The target is a glycosyl transferase family 28 C-terminal domain-containing protein from Enterococcus.

Target sequence: MIFITVGTHEQQFNRLLKKIDEISASMPDVEFFVQTGYSDYKLKNCNYRKFLNYKEMNEFIENADLIITHGGPSSFFSVLLKNKPLIVVPRKFEYGEHVNNHQLEFLKNINDKGYNIEFIENLDYLEEKITKNTSSKIFKSNHKIFIANFRKEVESLL

Starting minibinder: QRRLSRSEARILRQLLKIFEDIERKNPLPEDIIEPMEALGSLIGSKRVSDFFDDLFDKFVEAAIDGDREKFRKLIDQIRKALERYR

Here is the predicted structure of the unmutated complex.
């Protein structure tokens, strides 16, 4: 199962929902579940809910083989802390998806620090990224760097 | 700014104590995520969830950045919101 979450921002994220619906149609043997939030595009090929509480969110993340999140740090760090495969799609101002481009800028900044979080801006590459993450045994580059940095910070407190 | 509901104020009082303790100990992103997940059923309504998602994102960013002043400012915003609730 692939779990997609667009967060709870009031701005539409239909660019991502439409792309997921297209990909789901081309991958009929793969289950997709979408948390749609305030976005109003009507999914035709995916199961969905508008809103999940944090307990339900955690259950979907734990049961998923791949998670696709928006660029909210509490959402994507929840996935990283569970050692799950992750693709981040930041909301962008130019598409009316957010009040600014903070999600993208934050991702770039932390990747410069070595977190190596896989994110995409151009959704034409999303299907390729999904296929690579679901057919390959190599889900580990960003998780290794994140876990090392995280463990170092914990050990410095001891 | 908008006035807190009774439910929001109750949850924020619990979070305030947790975040004040975390701030003293050099916050890590997991320090924010763990209480977020533990309070999951209490943060279950659409309105409460919308509010807390933005709040948790800001705290996680401050922790990742190691920006203790920003973390402290977020705590002060919670205190001010609770003062206005009364």
């Amino acid at each position: 199962m692939i779990f997609i979450t667009v967060g709870t921002h009031e701005q539409q994220f239909n660019r991502l929902l439409k792309k997921i619906d297209e990909i789901s149609a081309s991958m009929p043997d793969v289950e997709f579940f979408v948390q749609t939030g305030y976005s109003d595009y009507k999914l035709k090929n995916c199961n969905y809910r508008k809103f999940l509480n944090y307990k339900e969110m955690n259950e979907f993340i734990e049961n998923a083989d791949l998670i696709i999140t928006h660029g909210g740090p509490s959402s994507f760090f929840s996935v990283l802390l569970k050692n799950k495969p992750l693709i981040v799609v930041p909301r962008k101002f130019e598409y009316g998806e957010h009040v600014n481009n903070h999600q993208l800028e934050f991702l770039k900044n932390i990747n410069d620090k070595g977190y190596n979080i896989e994110f995409i801006e151009n959704l034409d590459y999303l299907e390729e990224k999904i296929t690579k993450n679901t057919s390959s045994k190599i889900f580990k580059s960003n998780h290794k760097i994140f876990i090392a940095n995280f463990r170092k910070e914990v050990e410095s407190l001891l | 700014q908008r006035r807190l509901s009774r439910s929001e104020a109750r949850i924020l009082r619990q979070l305030l104590k947790i975040f004040e303790d975390i701030e003293r100990k050099n916050p890590l992103p997991e320090d924010i995520i763990e209480p977020m997940e533990a309070l999951g059923s209490l943060i279950g309504s659409k309105r409460v969830s919308d509010f807390f998602d933005d709040l948790f994102d800001k705290f996680v960013e401050a922790a990742i950045d190691g920006d203790r002043e920003k973390f402290r400012k977020l705590i002060d915003q919670i205190r001010k919101a609770l003062e206005r609730y009364r």

Nothing here is measured; every structure and outcome is a computed prediction.

## Design 1

In the starting binder, the first parent, L28 touches target V154, E37 forms a salt bridge with target K82, and E61 hydrogen-bonds to target H102. What is the expected effect of L28N, E37K and E61Q?

Binding is expected to fall sharply, so the parent stays. No reliable pose emerges. K37 may repel target K82, but the edits cannot be judged separately.

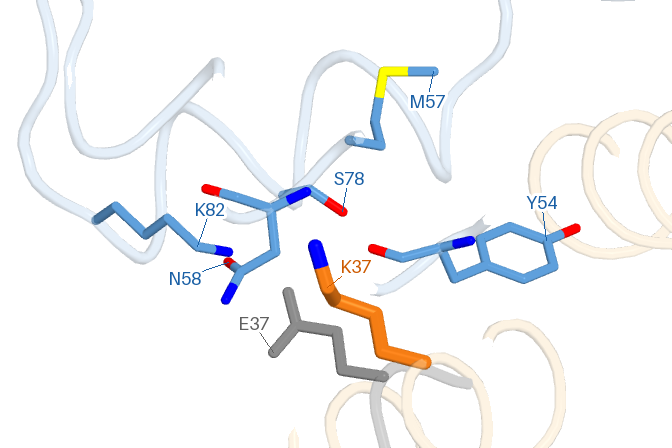
E37K, laid onto the parent's pose near target N58 and K82, with the old side chain gray, the new one orange and target residues blue. Only one of the repeated predictions is pictured each time, with dashes for its possible hydrogen bonds; the text follows the consensus of the predictions, so the two can differ.

## Design 2

Binder I33 rests against target S74 and L81, while D53 hydrogen-bonds to target T8 and Y54. Is there any binding penalty from I33L and D53R?

Essentially none is predicted, and no bonus either, so the parent stays. L33 meets target S74, F77 and S78, and R53 reaches target H102. The pose is different, which may compensate for the lost hydrogen bonds.

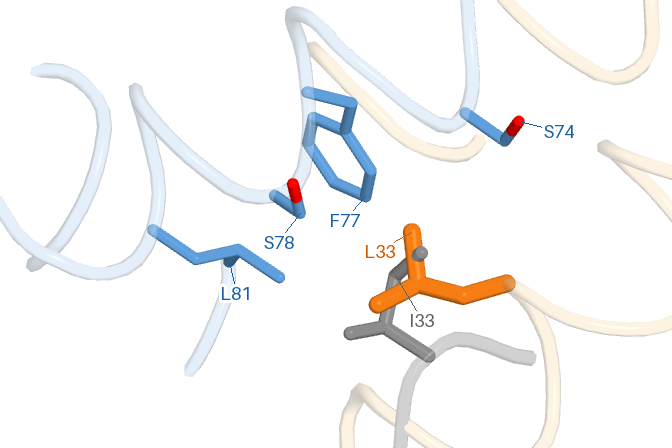
I33L beside target S74, F77, S78 and L81.

## Design 3

Binder I33 touches target S74 and L81, G40 grazes target N53 and Y54, and E61 bonds to target H102. Does the I33F, G40S, E61D variant bind more tightly than the parent?

No; predicted binding is far weaker, and the edits are dropped. The binder cannot be placed reliably. The shorter D61 might fall short of its partner, or the larger F33 and S40 might crowd the interface.

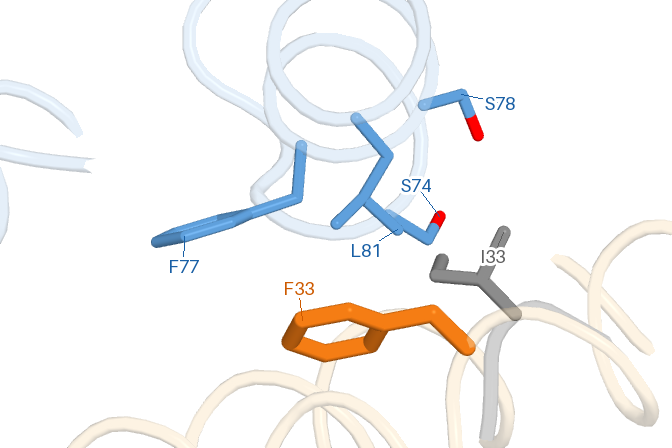
I33F, laid onto the parent's pose near target F77 and L81.

## Design 4

Binder loop residue G44 has no lasting contact, K46 lies against target F51, and D65 pairs with target K113. In the model, do G44F, K46Y and D65M tighten or loosen the complex?

They loosen the modelled complex greatly and are discarded. Without a dependable pose, the contacts cannot say why.

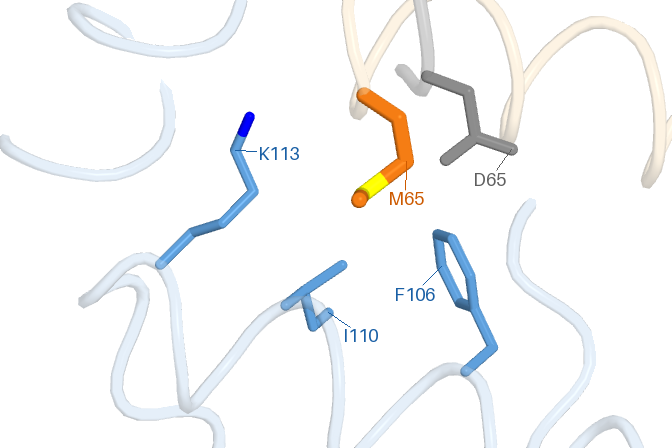
D65M near target F106, I110 and K113.

## Design 5

Binder L28 touches target V154. On binder helix 3, D57 hydrogen-bonds to the backbone and side chain of target S74, and E61 to target H102. How should L28R, D57L and E61S affect binding?

A large loss is expected, and the parent remains. No pose is trustworthy. Leucine's side chain cannot replace the hydrogen bonds of D57, one plausible cause among several.

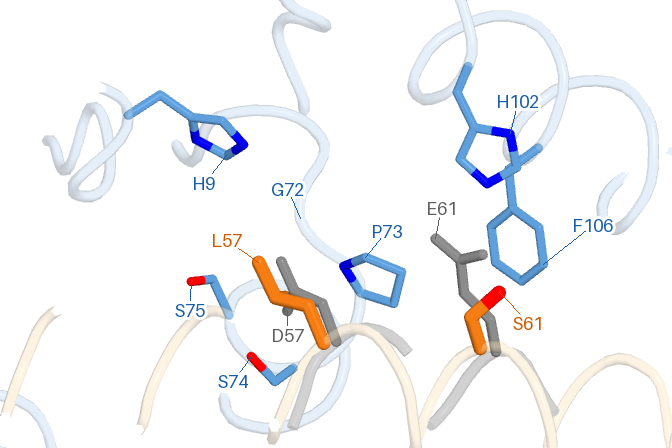
D57L and E61S, laid onto the parent's pose near target S74 and H102.

## Design 6

Binder E30 contacts target L81, and F56 leans on target Y54. Do E30A and F56A carry a penalty?

Predicted binding is about the same, and neither edit is kept. A30 still touches target L81, while A56 only brushes target S74. Binder F52 now meets target Y54, perhaps standing in for the missing ring.

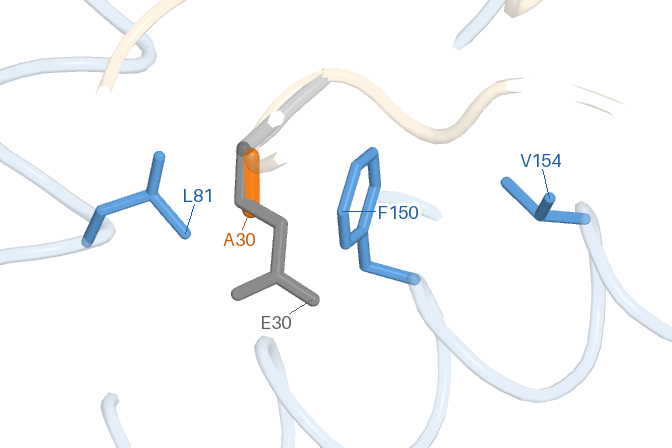
E30A beside target L81, F150 and V154.

## Design 7

On binder helix 3, I64 sits against target F77, F106 and Y115. Does the I64V variant bind more tightly than the parent?

Yes, it is predicted to, and it becomes the parent. V64 touches target F77, F106 and I110, and the backbones of binder G44 and V48 gain hydrogen bonds to target N53 and L52, respectively. A smaller hydrophobic side chain may let the binder settle better against this aromatic patch.

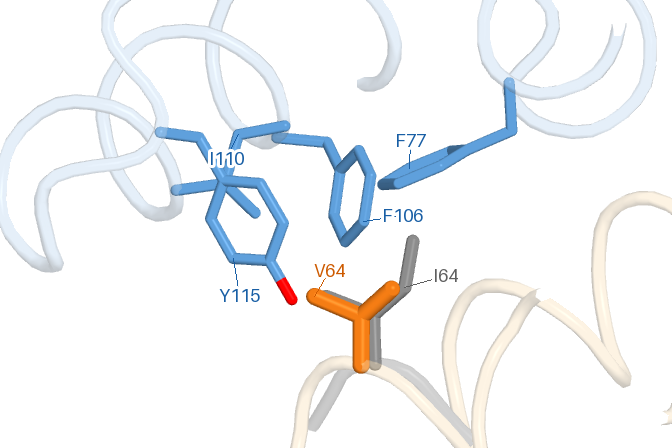
I64V among target F77, F106, I110 and Y115.

## Design 8

Binder E37 pairs with target K82, G40 skims target Y54 and K55, and F56 contacts target Y54. Do E37R, G40D and F56M tighten or loosen the complex?

The modelled complex is much looser, so design 7 stays. In a shifted pose, R37 meets target Y54, M56 meets target S74, and D40 finds no stable partner. Losing the salt bridge may contribute.

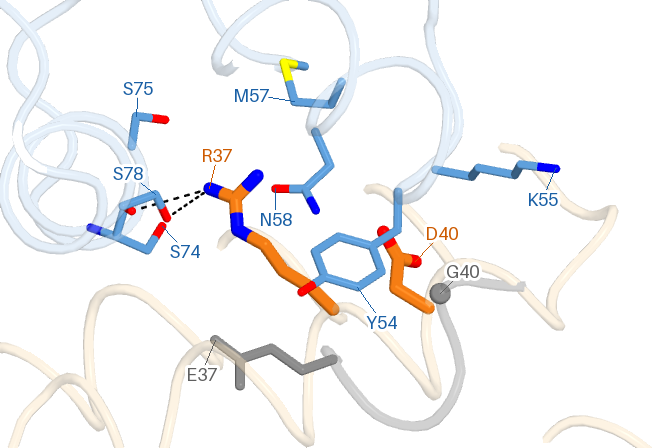
E37R and G40D near target Y54, K55 and N58.

## Design 9

On binder helix 3, D50 hydrogen-bonds to target T8, and D65 forms a salt bridge with target K113. What effect is expected from D50Q and D65L?

They are expected to enhance binding, and both join I64V in the parent. Q50 rests against target T8, and L65 against target F106. Covering that aromatic ring may outweigh the lost salt bridge, though neither edit is tested alone.

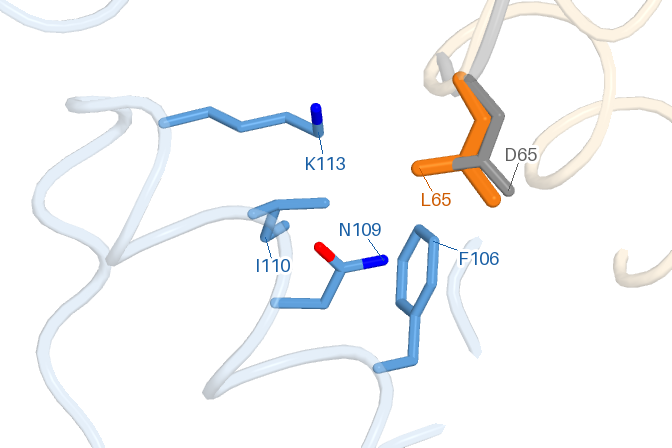
D65L near target F106 and K113, with the old binder laid onto the new pose.

## Design 10

Binder E30 touches target L81, and F52 only just reaches target Y54. Is there a binding cost to E30I and F52Y?

Yes, a penalty is predicted, and design 9 stays. I30 adds target F150 and V154 to its contacts, and Y52 lies against target Y54. However, the pose shifts and binder P29, I33 and M36 each lose a contact, which may outweigh the gains.

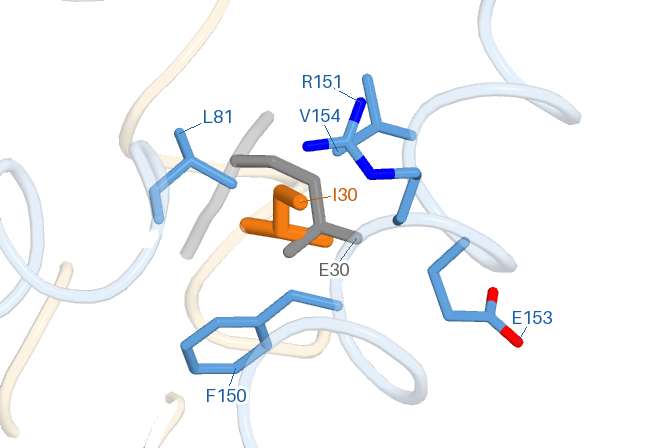
E30I beside target L81, F150 and V154.

## Design 11

Binder loop residue L28 now touches target F150, and M36, on helix 2, touches target Y54. Does the L28F, M36V variant bind more tightly than the parent?

No; computed binding is far weaker, and both edits are dropped. F28 meets target R151 instead, while V36 retains target Y54. Valine's poor fit to helices might matter, but the contacts do not explain so large a loss.

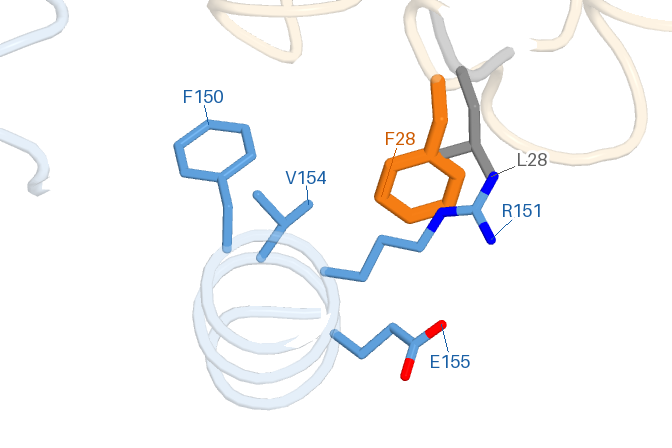
L28F near target F150, R151 and V154.

## Design 12

On binder helix 2, P29 contacts target F77 and F150, and I33 contacts target S74, S78 and L81. Do P29I and I33V tighten or loosen the complex?

They loosen it markedly in the model and are not kept. I29 loses target F150, and V33 loses target S74, suggesting a poorer fit along this helix.

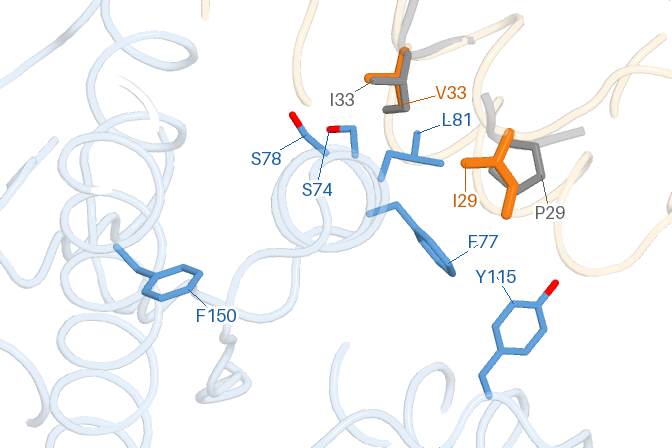
P29I and I33V near target S74, F77, L81 and F150.

## Design 13

Binder D53, on helix 3, hydrogen-bonds to target T8 and Y54. What is D53T expected to do?

It is expected to diminish binding, so aspartate stays. T53 only grazes those partners, and binder F56 loses target Y54. Threonine's hydroxyl apparently cannot reproduce the carboxylate's hydrogen bonds.

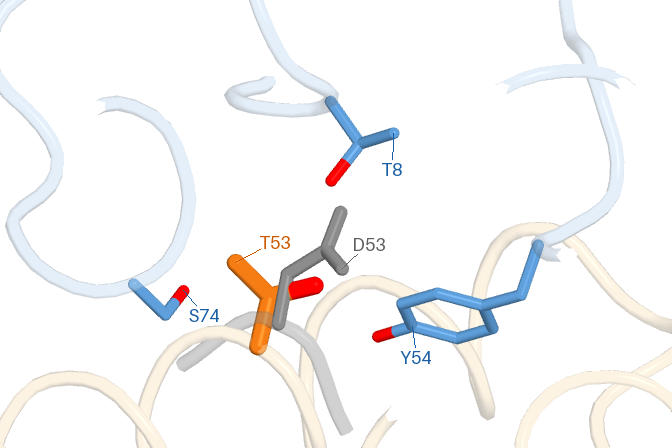
D53T beside target T8, Y54 and S74.

## Design 14

D53Y replaces the same aspartate, bonded to target T8 and Y54, with an aromatic residue. Is there any penalty?

Yes, the model predicts one, and the parent is unchanged. Y53 lies against target Y54 without the hydrogen bonds, while binder I43 and F56 lose that ring. In this pose, bulk seems a poor substitute for polar bonding.

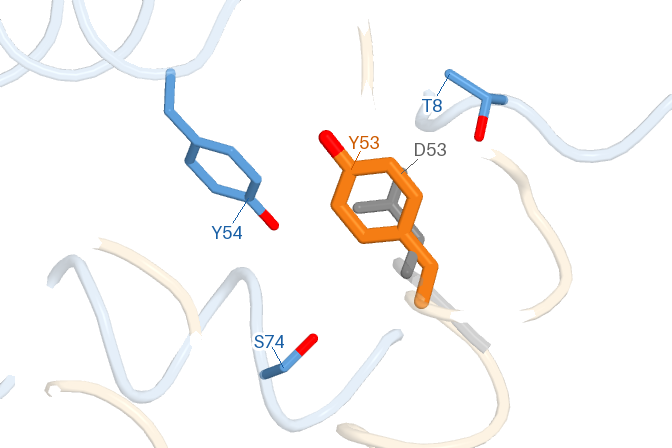
D53Y beside target T8, Y54 and S74.

## Design 15

Binder I33 touches target S74, S78 and L81, E37 pairs with target K82, and F52 brushes target Y54. Do I33M, E37D and F52Y give tighter binding than the parent?

No; predicted binding is much weaker, and the edits are discarded. M33 adds target F77, and Y52 settles against target Y54. D37 hydrogen-bonds to target N58 but lacks the salt bridge, so reach may matter as well as charge.

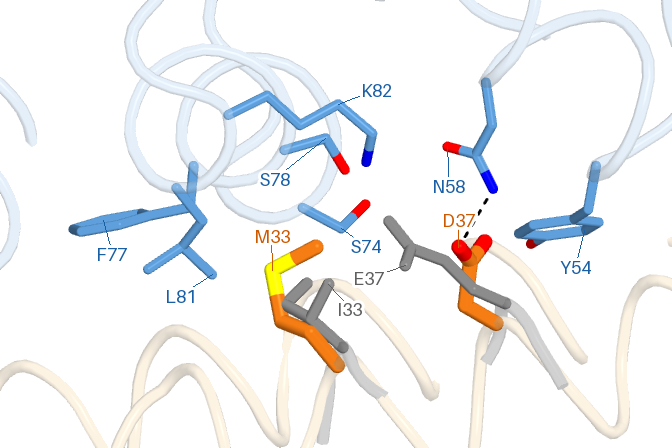
I33M and E37D near target N58, F77 and K82.

## Design 16

Binder loop residue S41 makes no consistent target contact. Does S41D tighten or loosen the complex?

Neither; modelled binding is essentially unchanged, and design 9 stays. D41 only skims target K55, probably too lightly for their opposite charges to help.

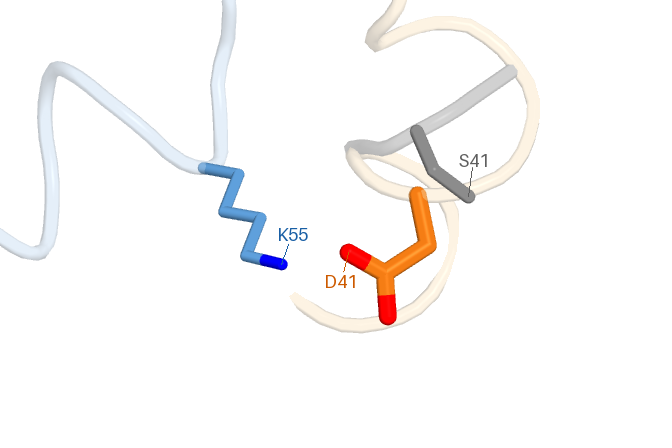
S41D near target K55.

## Design 17

Binder M36 rests on target Y54, and D53 bonds to target T8 and Y54. What is the expected effect of M36I and D53T?

Binding is expected to drop steeply, so neither is kept. The pose shifts, I36 meets target F150, and T53 hardly reaches target T8. D53T is already unfavorable alone, and losing the flexible methionine probably adds to the cost.

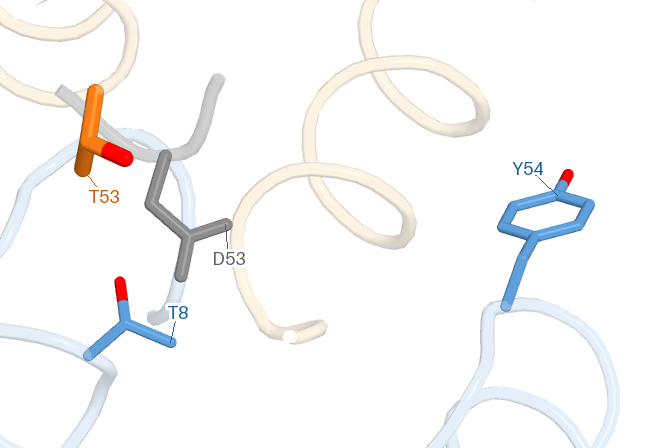
D53T near target T8 and Y54.

## Design 18

Binder E34 and S41 have no lasting target contacts, and S49, on helix 3, grazes target Y54. Is there any penalty from E34D, S41D and S49L?

None; a bonus is predicted, and all three are kept. L49 nestles against target T8, F51 and Y54, and binder G40 gains backbone hydrogen bonds with target Y54 and K55. D34 has no stable contact, and D41 only faint ones. Leucine filling an aromatic site is a plausible explanation, since S41D alone changes little, but S49L is not isolated.

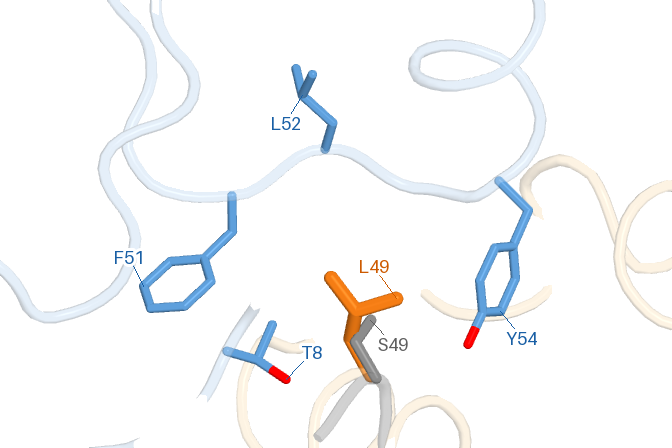
S49L among target T8, F51, L52 and Y54.

## What the predictions favor

Design 18 is the best overall, with far better predicted binding than the start and a confidently modelled interface. It carries E34D, S41D, S49L, D50Q, I64V and D65L.

Final sequence: QRRLSRSEARILRQLLKIFEDIERKNPLPEDIIDPMEALGDLIGSKRVLQFFDDLFDKFVEAAVLGDREKFRKLIDQIRKALERYR

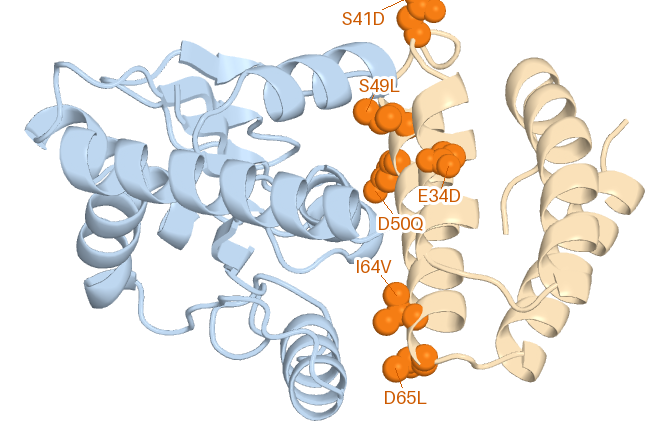
The final complex, with the target pale blue, the binder pale orange and side chains that differ from the start as orange spheres.

The predictions favor hydrophobic cover over two target patches. Binder M36, L39, I43, L49, F52 and F56 gather around target Y54. Binder P29, I33, V60, V64 and L65 cover the surface formed by target F77, L81 and F106, with valine preferred to isoleucine at position 64.

They also favor keeping the binder's acidic contacts: D53 with target T8 and Y54, D57 with target S74, E61 with target H102, and E37 with target K82. Only D53 is tested alone; support for the others comes from combined edits.

The predictions argue against threonine or tyrosine at binder position 53 and, less directly, against reversing or shortening E37 or replacing M36 with valine or isoleucine. Added hydrophobic contact appears most useful when it preserves the pose and these polar bonds.